Substitutions in a nanobody against an Erythrobacteraceae thioesterase domain-containing protein

The starting design is a 112-residue nanobody (VHH) that meets its target, a thioesterase domain-containing protein from Erythrobacteraceae, largely through framework residues.

Target sequence: MSDTAQFLARSAYATALGIEHARDLQGPGGSEEGQPIMRLDGGDPISGRPGFYHGGAISGLLETTGYAGLRHALIQRGDELPALKPINITVQFLAPAKAGLLLAQARISKLGRRSAHVEIACWQDDRDKPRATALMNVLMVPQD

Starting nanobody: EVQLVESGGGLVQAGGSLRLSCVASGITIKDHRMAWYRQPPGNERDWVATIRDTKTIYADSVKGRFTVSRDNAKNTLYLQMNSLEPEDTATYYCWDIDNKIWGQGTLVTVSS

A model of the two together, with the target as the first chain:
């Protein structure tokens, strides 16, 4: 079981929202090098106004994707894994997200020894027209 | 004793290229996990790339522009940096993950 799958399985929050790893979109062999793509394909429990996702569900997808992406980058880095503590998350809602498939992916703009900066976008039909974005700052505490 | 010594840093214009070297002495790095880090002015050391055997992994900020390689005959780790931008300005360090040894660092300055 991949780290992304284990992370999601242990997250009651991600489970409650129905967040899944979109392995079918990662390319052949389940991209070991690529940032994991996460998805919602939601129904009524996470709806906002009819036909659209609740802003909280969108924010939850972005945050969960950010942590999955950061864990992926830390594993690729190869040093001992730190403990992760949130500093903040800032979400910008750019356009409505219709009910149905919603995808998200992170980019790690800074991966230091003590802090990381993570950018996340979510999209539906066109990755270049995101529905929302987030910036996460994460404190990383080395484990002895 | 055991040392990692970086070289090849300097001043380069944006869009340019530079090749850094990290020469190991007192140990053989052939089978070691090795990494490059960089420390921008006033900041902590940020991860750049890792090499294990022939597999290389890069930070998102440098993918496609930087290439790490190793010459086992020379006991040397390299970092080829292309399409340099001012935000790449930093002191670059090599790091032996297995022995937990840092090099002394080499300064790269990218001018606009």
């Amino acid at each position: 079981m991949s780290d992304t799958a284990q992370f999601l399985a242990r997250s009651a929050y991600a489970t409650a929202l129905g967040i899944e790893h979109a392995r079918d979109l990662q390319g052949p062999g389940g991209s070991e090098e690529g940032q994991p793509i996460m998805r919602l394909d939601g129904g009524d429990p996470i709806s906002g106004r009819p036909g659209f996702y609740h802003g909280g569900a969108i924010s939850g997808l972005l945050e969960t994707t950010g942590y999955a992406g950061l864990r992926h980058a830390l594993i690729q880095r190869g040093d001992e894994l730190p403990a992760l503590k949130p500093i903040n998350i800032t979400v910008q809602f750019l356009a409505p997200a219709k009910a149905g498939l919603l995808l998200a992916q992170a980019r790690i703009s800074k991966l230091g020894r003590r802090s990381a900066h993570v950018e996340i976008a979510c999209w539906q039909d066109d990755r270049d027209k995101p529905r929302a974005t987030a910036l996460m700052n994460v404190l990383m505490v080395p484990q002895d | 004793e055991v040392q990692l010594v970086e070289s090849g840093g300097g001043l380069v214009q944006a869009g340019g290229s530079l090749r850094l070297s990290c020469v190991a002495s007192g140990i053989t790095i052939k089978d070691h996990r090795m990494a490059w880090y960089r420390q921008p002015p006033g900041n902590e050391r940020d991860w750049v790339a890792t090499i294990r055997d022939t597999k290389t992994i890069y930070a998102d900020s440098v993918k496609g522009r930087f290439t790490v390689s190793r010459d086992n005959a020379k006991n040397t780790l390299y970092l080829q940096m292309n399409s340099l931008e001012p935000e790449d300005t930093a002191t670059y360090y090599c790091w032996d993950i297995d022995n937990k040894i840092w090099g002394q660092g080499t300064l790269v300055t990218v001018s606009s």

Numbering is sequential along each chain and follows no antibody scheme. All structures and binding changes here are computed by a predictive model, and none is measured.

The binder's E44 and D46 form salt bridges with target K110, while the backbones of binder R45 and W47 hydrogen-bond to those of target R113 and L111. Binder D60 sits by target R107 and I108. At the end of a target helix, binder W47 rests against target Q76 and R77, and binder I57 also touches that glutamine. Binder T50 and R33 hydrogen-bond to the target backbone at R77 and G78 respectively, and binder Y37 and W95 bond to target D79.

Each mutant makes substitutions in the current lead, the best nanobody so far.

Q: Up, down, or flat: how does T50Q affect predicted binding?

A: Down. In the starting design, this CDR2 threonine hydrogen-bonds to the backbone of target R77. Glutamine is also polar but reaches farther, so it may overshoot a partner this close. The mutant cannot be placed reliably on the target, and the starting design remains the lead.

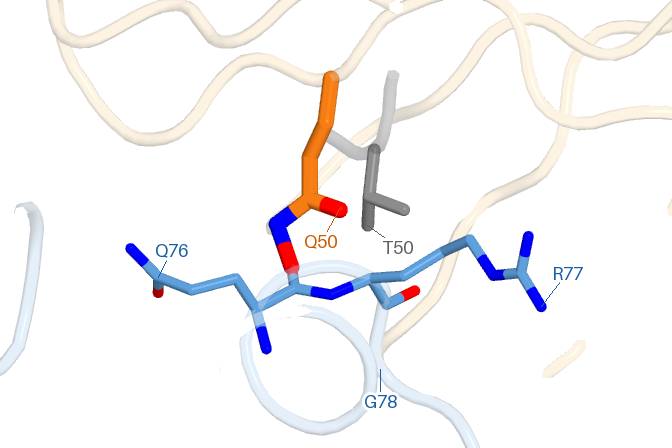
T50Q near target Q76, R77 and G78, with the old side chain in gray, the new one in orange and target residues in blue. Each close-up shows one of several predicted models, with close polar atoms joined by dashes; the discussion ignores those that don't recur across predictions.

Q: Which direction does the modelled affinity move with T56I?

A: Downward. Binder T56, in CDR2, makes no lasting contact with the target, and with hydrophobic isoleucine there the nanobody's placement becomes uncertain. The contacts do not explain the loss, and threonine stays.

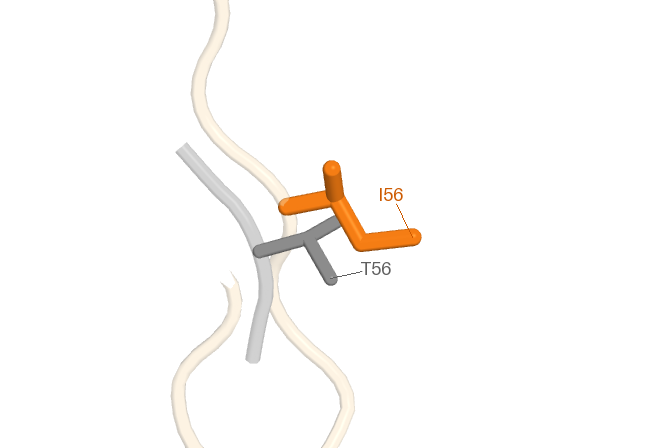
T56I, with no target residue close enough to draw.

Q: Any predicted binding penalty from T28D/Y58S?

A: None; it's a bonus, and this mutant becomes the current lead. It adds an acid to CDR1 and trims an aromatic ring from CDR2, yet neither position touches the target steadily before or after. Elsewhere, binder D60 gains packing against target I108. The benefit may be indirect, and neither substitution can be credited alone.

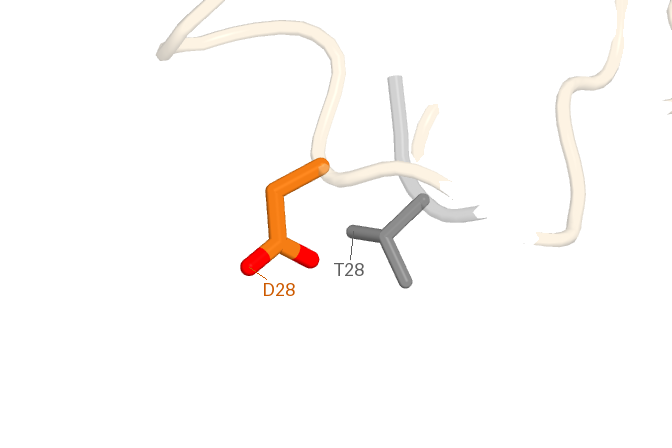
T28D, with no target residue within drawing range.

Q: Should R33G be considered a gain-of-binding mutant?

A: No, it is predicted to lose a great deal of binding and is dropped. Binder R33 reaches from CDR1 to the backbone of target G78, whereas the glycine mutant has no dependable pose. Removing the side chain probably removes that hydrogen bond and may also loosen the loop.

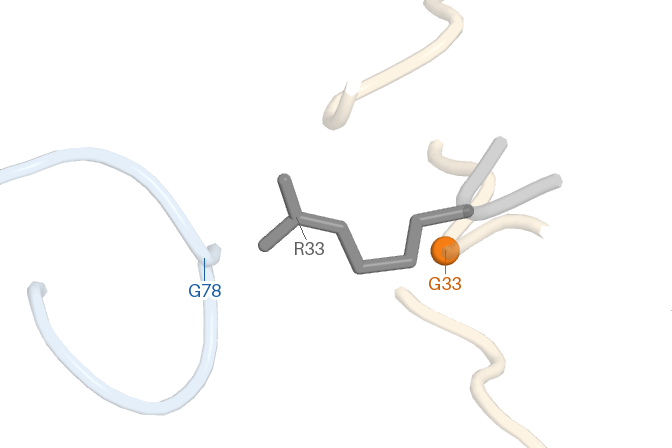
R33G beside target G78.

Q: What is the expected binding outcome of W95R?

A: Probably greatly diminished binding, so the lead is unchanged. Binder W95, in CDR3, hydrogen-bonds to target D79. Arginine could in principle pair with that acid, but the model finds no convincing arrangement. A rigid ring may present its donor better than a flexible chain, and a positive charge may be unwelcome near target R113.

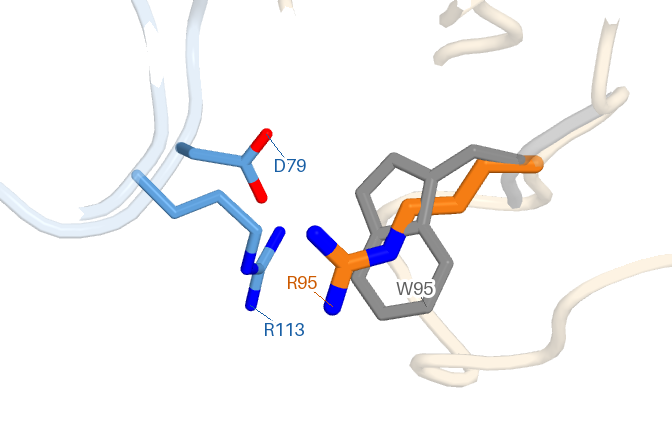
W95R laid onto the current lead's pose, with target D79 and R113.

Q: Up, down, or flat: what does R33W do to computed binding?

A: Far down, and it is set aside. Arginine's hydrogen bond to the backbone of target G78 gives way to a complex too uncertain to interpret. Tryptophan is broad and stiff, so it may be unable to deliver a donor where a slender, flexible side chain can.

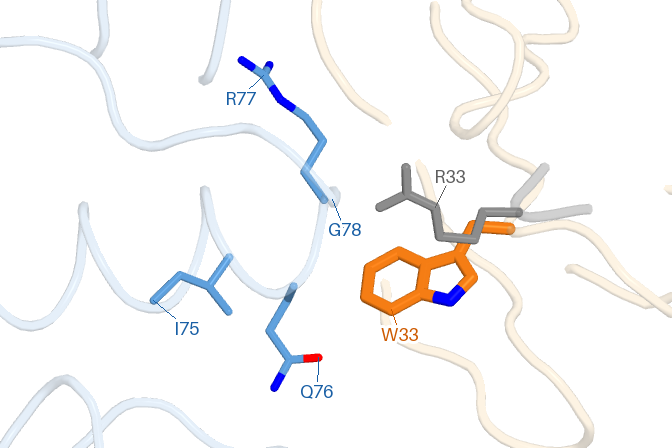
R33W with target I75, Q76, R77 and G78.

Q: Which way does predicted affinity move with R33K?

A: Upward, and K33 joins the current lead. Lysine keeps the hydrogen bond to the backbone of target G78. Binder T50 now nestles against target R77 and binder I97 against target D79, while the starting design's backbone bond from binder R45 to target R113 returns. Taken with glycine and tryptophan, this suggests that the site suits a flexible, positively charged donor, with lysine's smaller tip perhaps letting its neighbors settle closer.

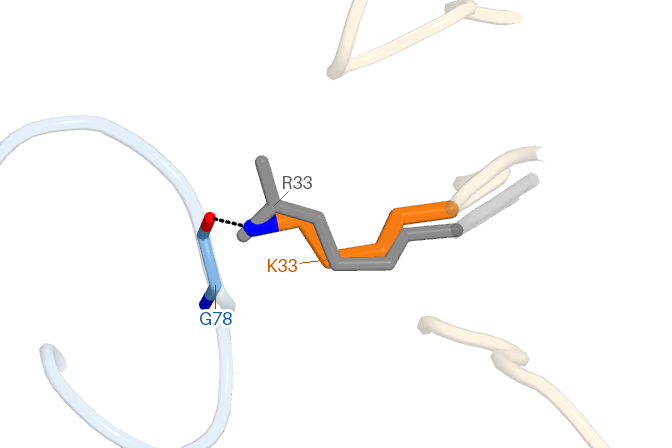
R33K next to target G78.

Q: Any modelled binding penalty from D53P?

A: Yes, a penalty, so D53 stays. Neither residue at this CDR2 position holds a contact with the target. Neighboring binder R52 gains hydrogen bonds to the backbone of target I75 and Q76, which shows that added bonds need not mean a better design. Proline's constrained backbone may strain the loop, though the contacts themselves reveal no cause.

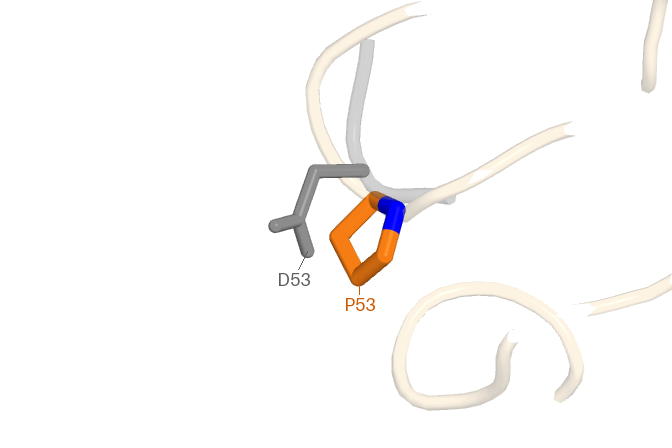
D53P, with no part of the target near enough to show.

Q: Should K100R count as a gain-of-binding mutant?

A: No, predicted binding falls sharply, and lysine is kept. In the current lead, K100 of CDR3 forms a salt bridge with target E80. Arginine preserves the charge, yet the model can no longer position the nanobody with confidence. Its longer reach and wider tip may not fit the geometry of this pair.

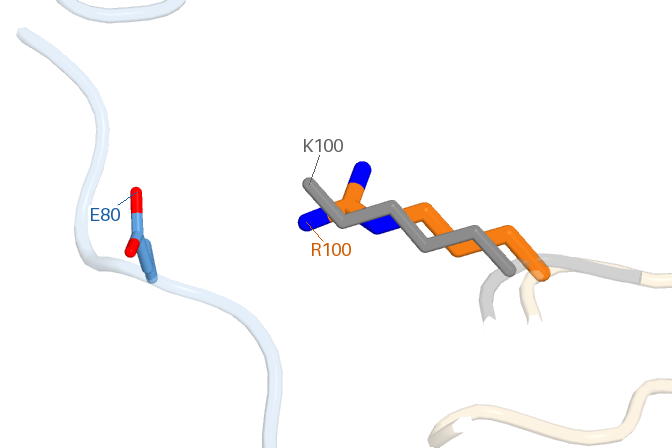
K100R beside target E80.

Q: What is the expected binding outcome of I57F?

A: Probably improved binding, and F57 is carried forward. Both isoleucine and phenylalanine lie against target Q76 from CDR2, so the partner is unchanged. A plausible inference is that a flat aromatic ring offers the glutamine a broader surface than a branched aliphatic chain does.

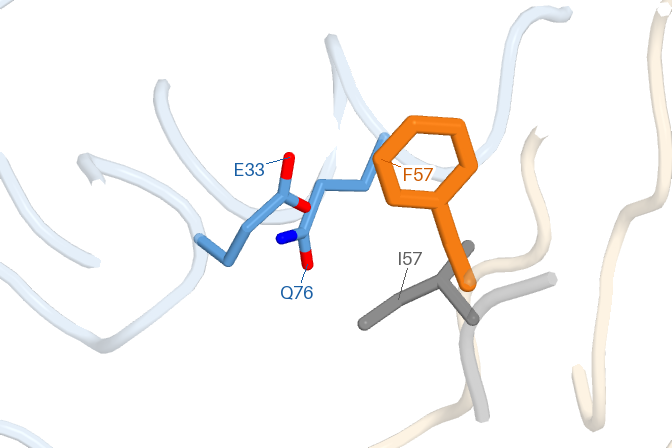
I57F with target E33 and Q76.

Q: Up, down, or flat: how does F57L affect predicted binding?

A: Down, by a wide margin, so F57 remains. Leucine still touches target Q76, and the contacts alone do not account for so large a drop. Since both isoleucine and leucine trail phenylalanine, shape seems to matter here beyond hydrophobicity.

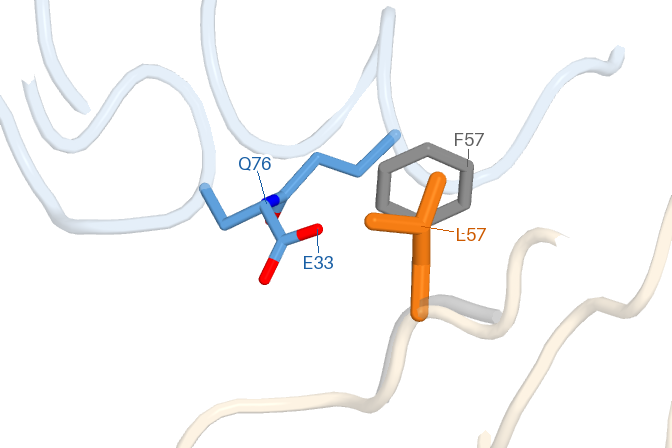
F57L near target E33 and Q76.

Q: Which direction does computed affinity take with F57H/W95L?

A: Downward, and neither substitution is kept. Binder H57 stays against target Q76 and adds a hydrogen bond to target E33. Binder L95 has no side-chain donor and loses tryptophan's bond to target D79, while binder Y37 loses its packing with target R113. These losses may outweigh the new bond, but the effects of the two substitutions cannot be separated.

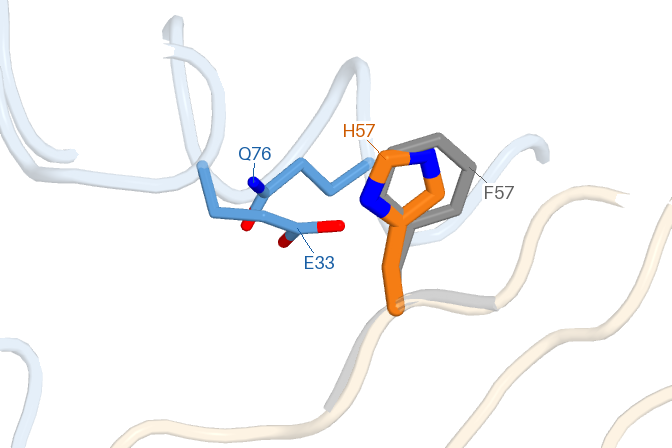
F57H alongside target E33 and Q76.

Q: Any predicted binding penalty from F57Y?

A: None to speak of, and no bonus either. Tyrosine rests on target Q76 as phenylalanine does, and its hydroxyl finds no new partner. This fits the idea that the shared ring is the useful feature. The current lead keeps F57.

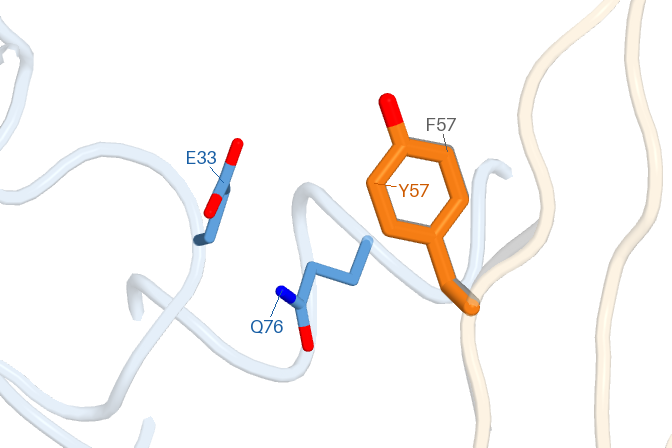
F57Y with target E33 and Q76.

Q: Should F57N be considered a gain-of-binding mutant?

A: No, it is expected to lose binding and is not adopted. Asparagine maintains contact with target Q76 and adds a hydrogen bond to it. That bond may explain why it suffers less than leucine, but it apparently cannot replace the broad face of a ring.

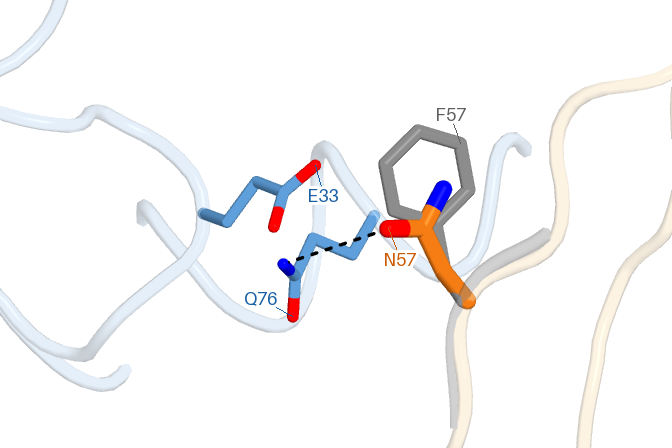
F57N beside target E33 and Q76.

Q: What is the expected binding outcome of R52Y?

A: Probably unchanged binding, so R52 stays. This CDR2 arginine only grazes target I75 and Q76, and tyrosine makes no persistent contact. Binder E44 gains packing against target K110 without evident benefit. Position 52 appears peripheral enough to trade a charge for a ring.

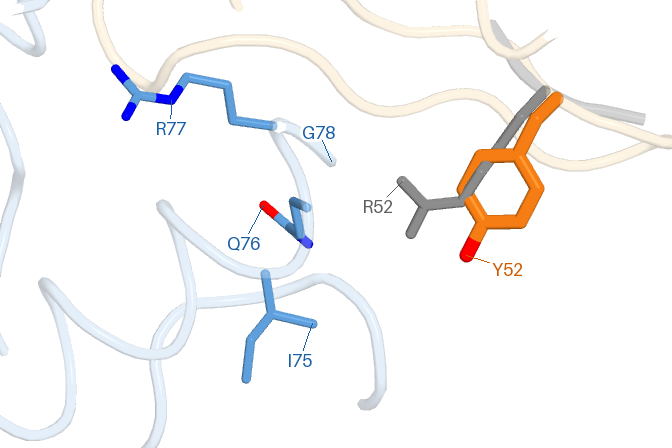
R52Y with target I75, Q76, R77 and G78.

Q: Up, down, or flat: what does I97V do to modelled binding?

A: Flat, and the lead retains I97. This CDR3 isoleucine lies across target G78 and D79, whereas valine, one carbon smaller, touches only the aspartate. The glycine contact seems dispensable when a compact, branched side chain remains.

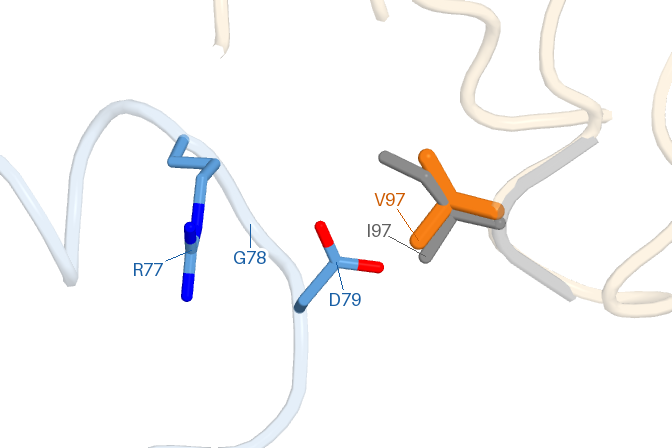
I97V near target R77, G78 and D79.

Q: Which direction does predicted affinity move with I97Y?

A: Steeply downward, so it is discarded. Tyrosine gives up isoleucine's contact with target G78, still touches target D79, and hydrogen-bonds to both that acid and the backbone of target R77. However, binder Y37 and W95 lose their own bonds to target D79, and Y37 shifts its packing from target R113 to target R77. The bulky newcomer probably disrupts a network worth more than the bonds it brings.

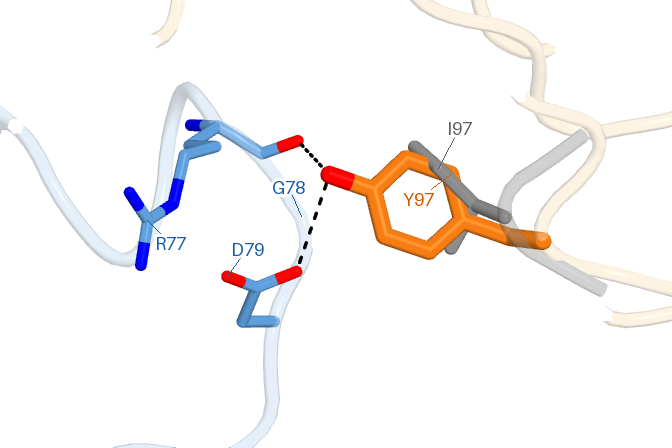
I97Y with target R77, G78 and D79.

Q: Any computed binding penalty from T50D?

A: Yes, a large one, and T50 is retained. Threonine both touches target R77 and hydrogen-bonds to its backbone, while the aspartate mutant yields no trustworthy placement. An acid near arginine looks attractive, but if the actual partner is a backbone carbonyl, charged aspartate has no hydrogen to donate. Together with glutamine's result, this points to a need for a short, neutral donor.

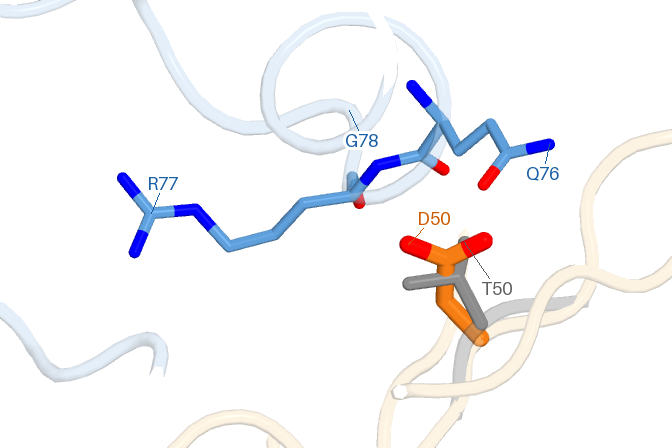
T50D laid onto the current lead's pose, with target Q76, R77 and G78.

The best design overall is T28D/R33K/I57F/Y58S. Its predicted binding is far better than that of the starting design, and its interface is modelled with confidence.

Final nanobody: EVQLVESGGGLVQAGGSLRLSCVASGIDIKDHKMAWYRQPPGNERDWVATIRDTKTFSADSVKGRFTVSRDNAKNTLYLQMNSLEPEDTATYYCWDIDNKIWGQGTLVTVSS

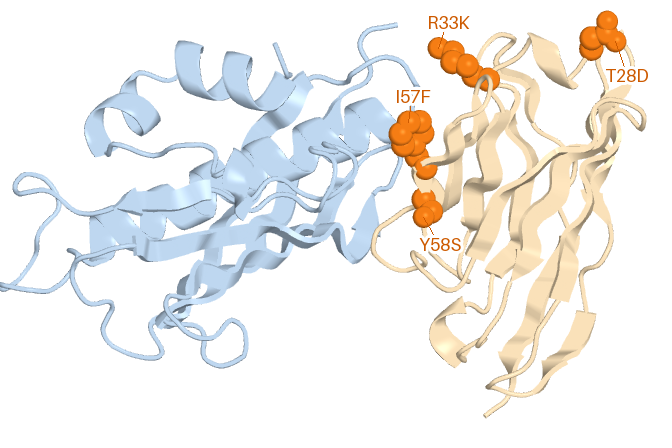
The whole final complex, with the target in pale blue, the binder in pale orange and side chains that differ from the start as orange spheres.

The predictions favor a binder that holds two stretches of this target. Along target R107 to S115, binder E44 and D46 supply acids for target K110, binder R45, W47 and D60 bond to the target backbone, and binder Y37 and W102 lean on target R113. These framework positions are never varied, so their importance is inferred from contacts alone.

Along target Q76 to E80, the predictions favor closely fitted side chains. On the binder, that means phenylalanine or tyrosine at 57, a small hydroxyl donor at 50, lysine at 33 for the target backbone, and lysine at 100 for target E80. Target D79 appears best served by donors from binder Y37 and W95, with compact isoleucine or valine at binder position 97. D28 and S58 are favored as a pair in the binder, despite making no steady contact.

The predictions disfavor glycine or tryptophan at binder position 33, a longer or acidic residue at 50, aliphatic or small polar residues at 57, arginine at 95 or 100, and a bulky ring at 97. They also disfavor D53P and T56I, away from direct contact. Overall, they reward refining the existing fit more than adding hydrogen bonds.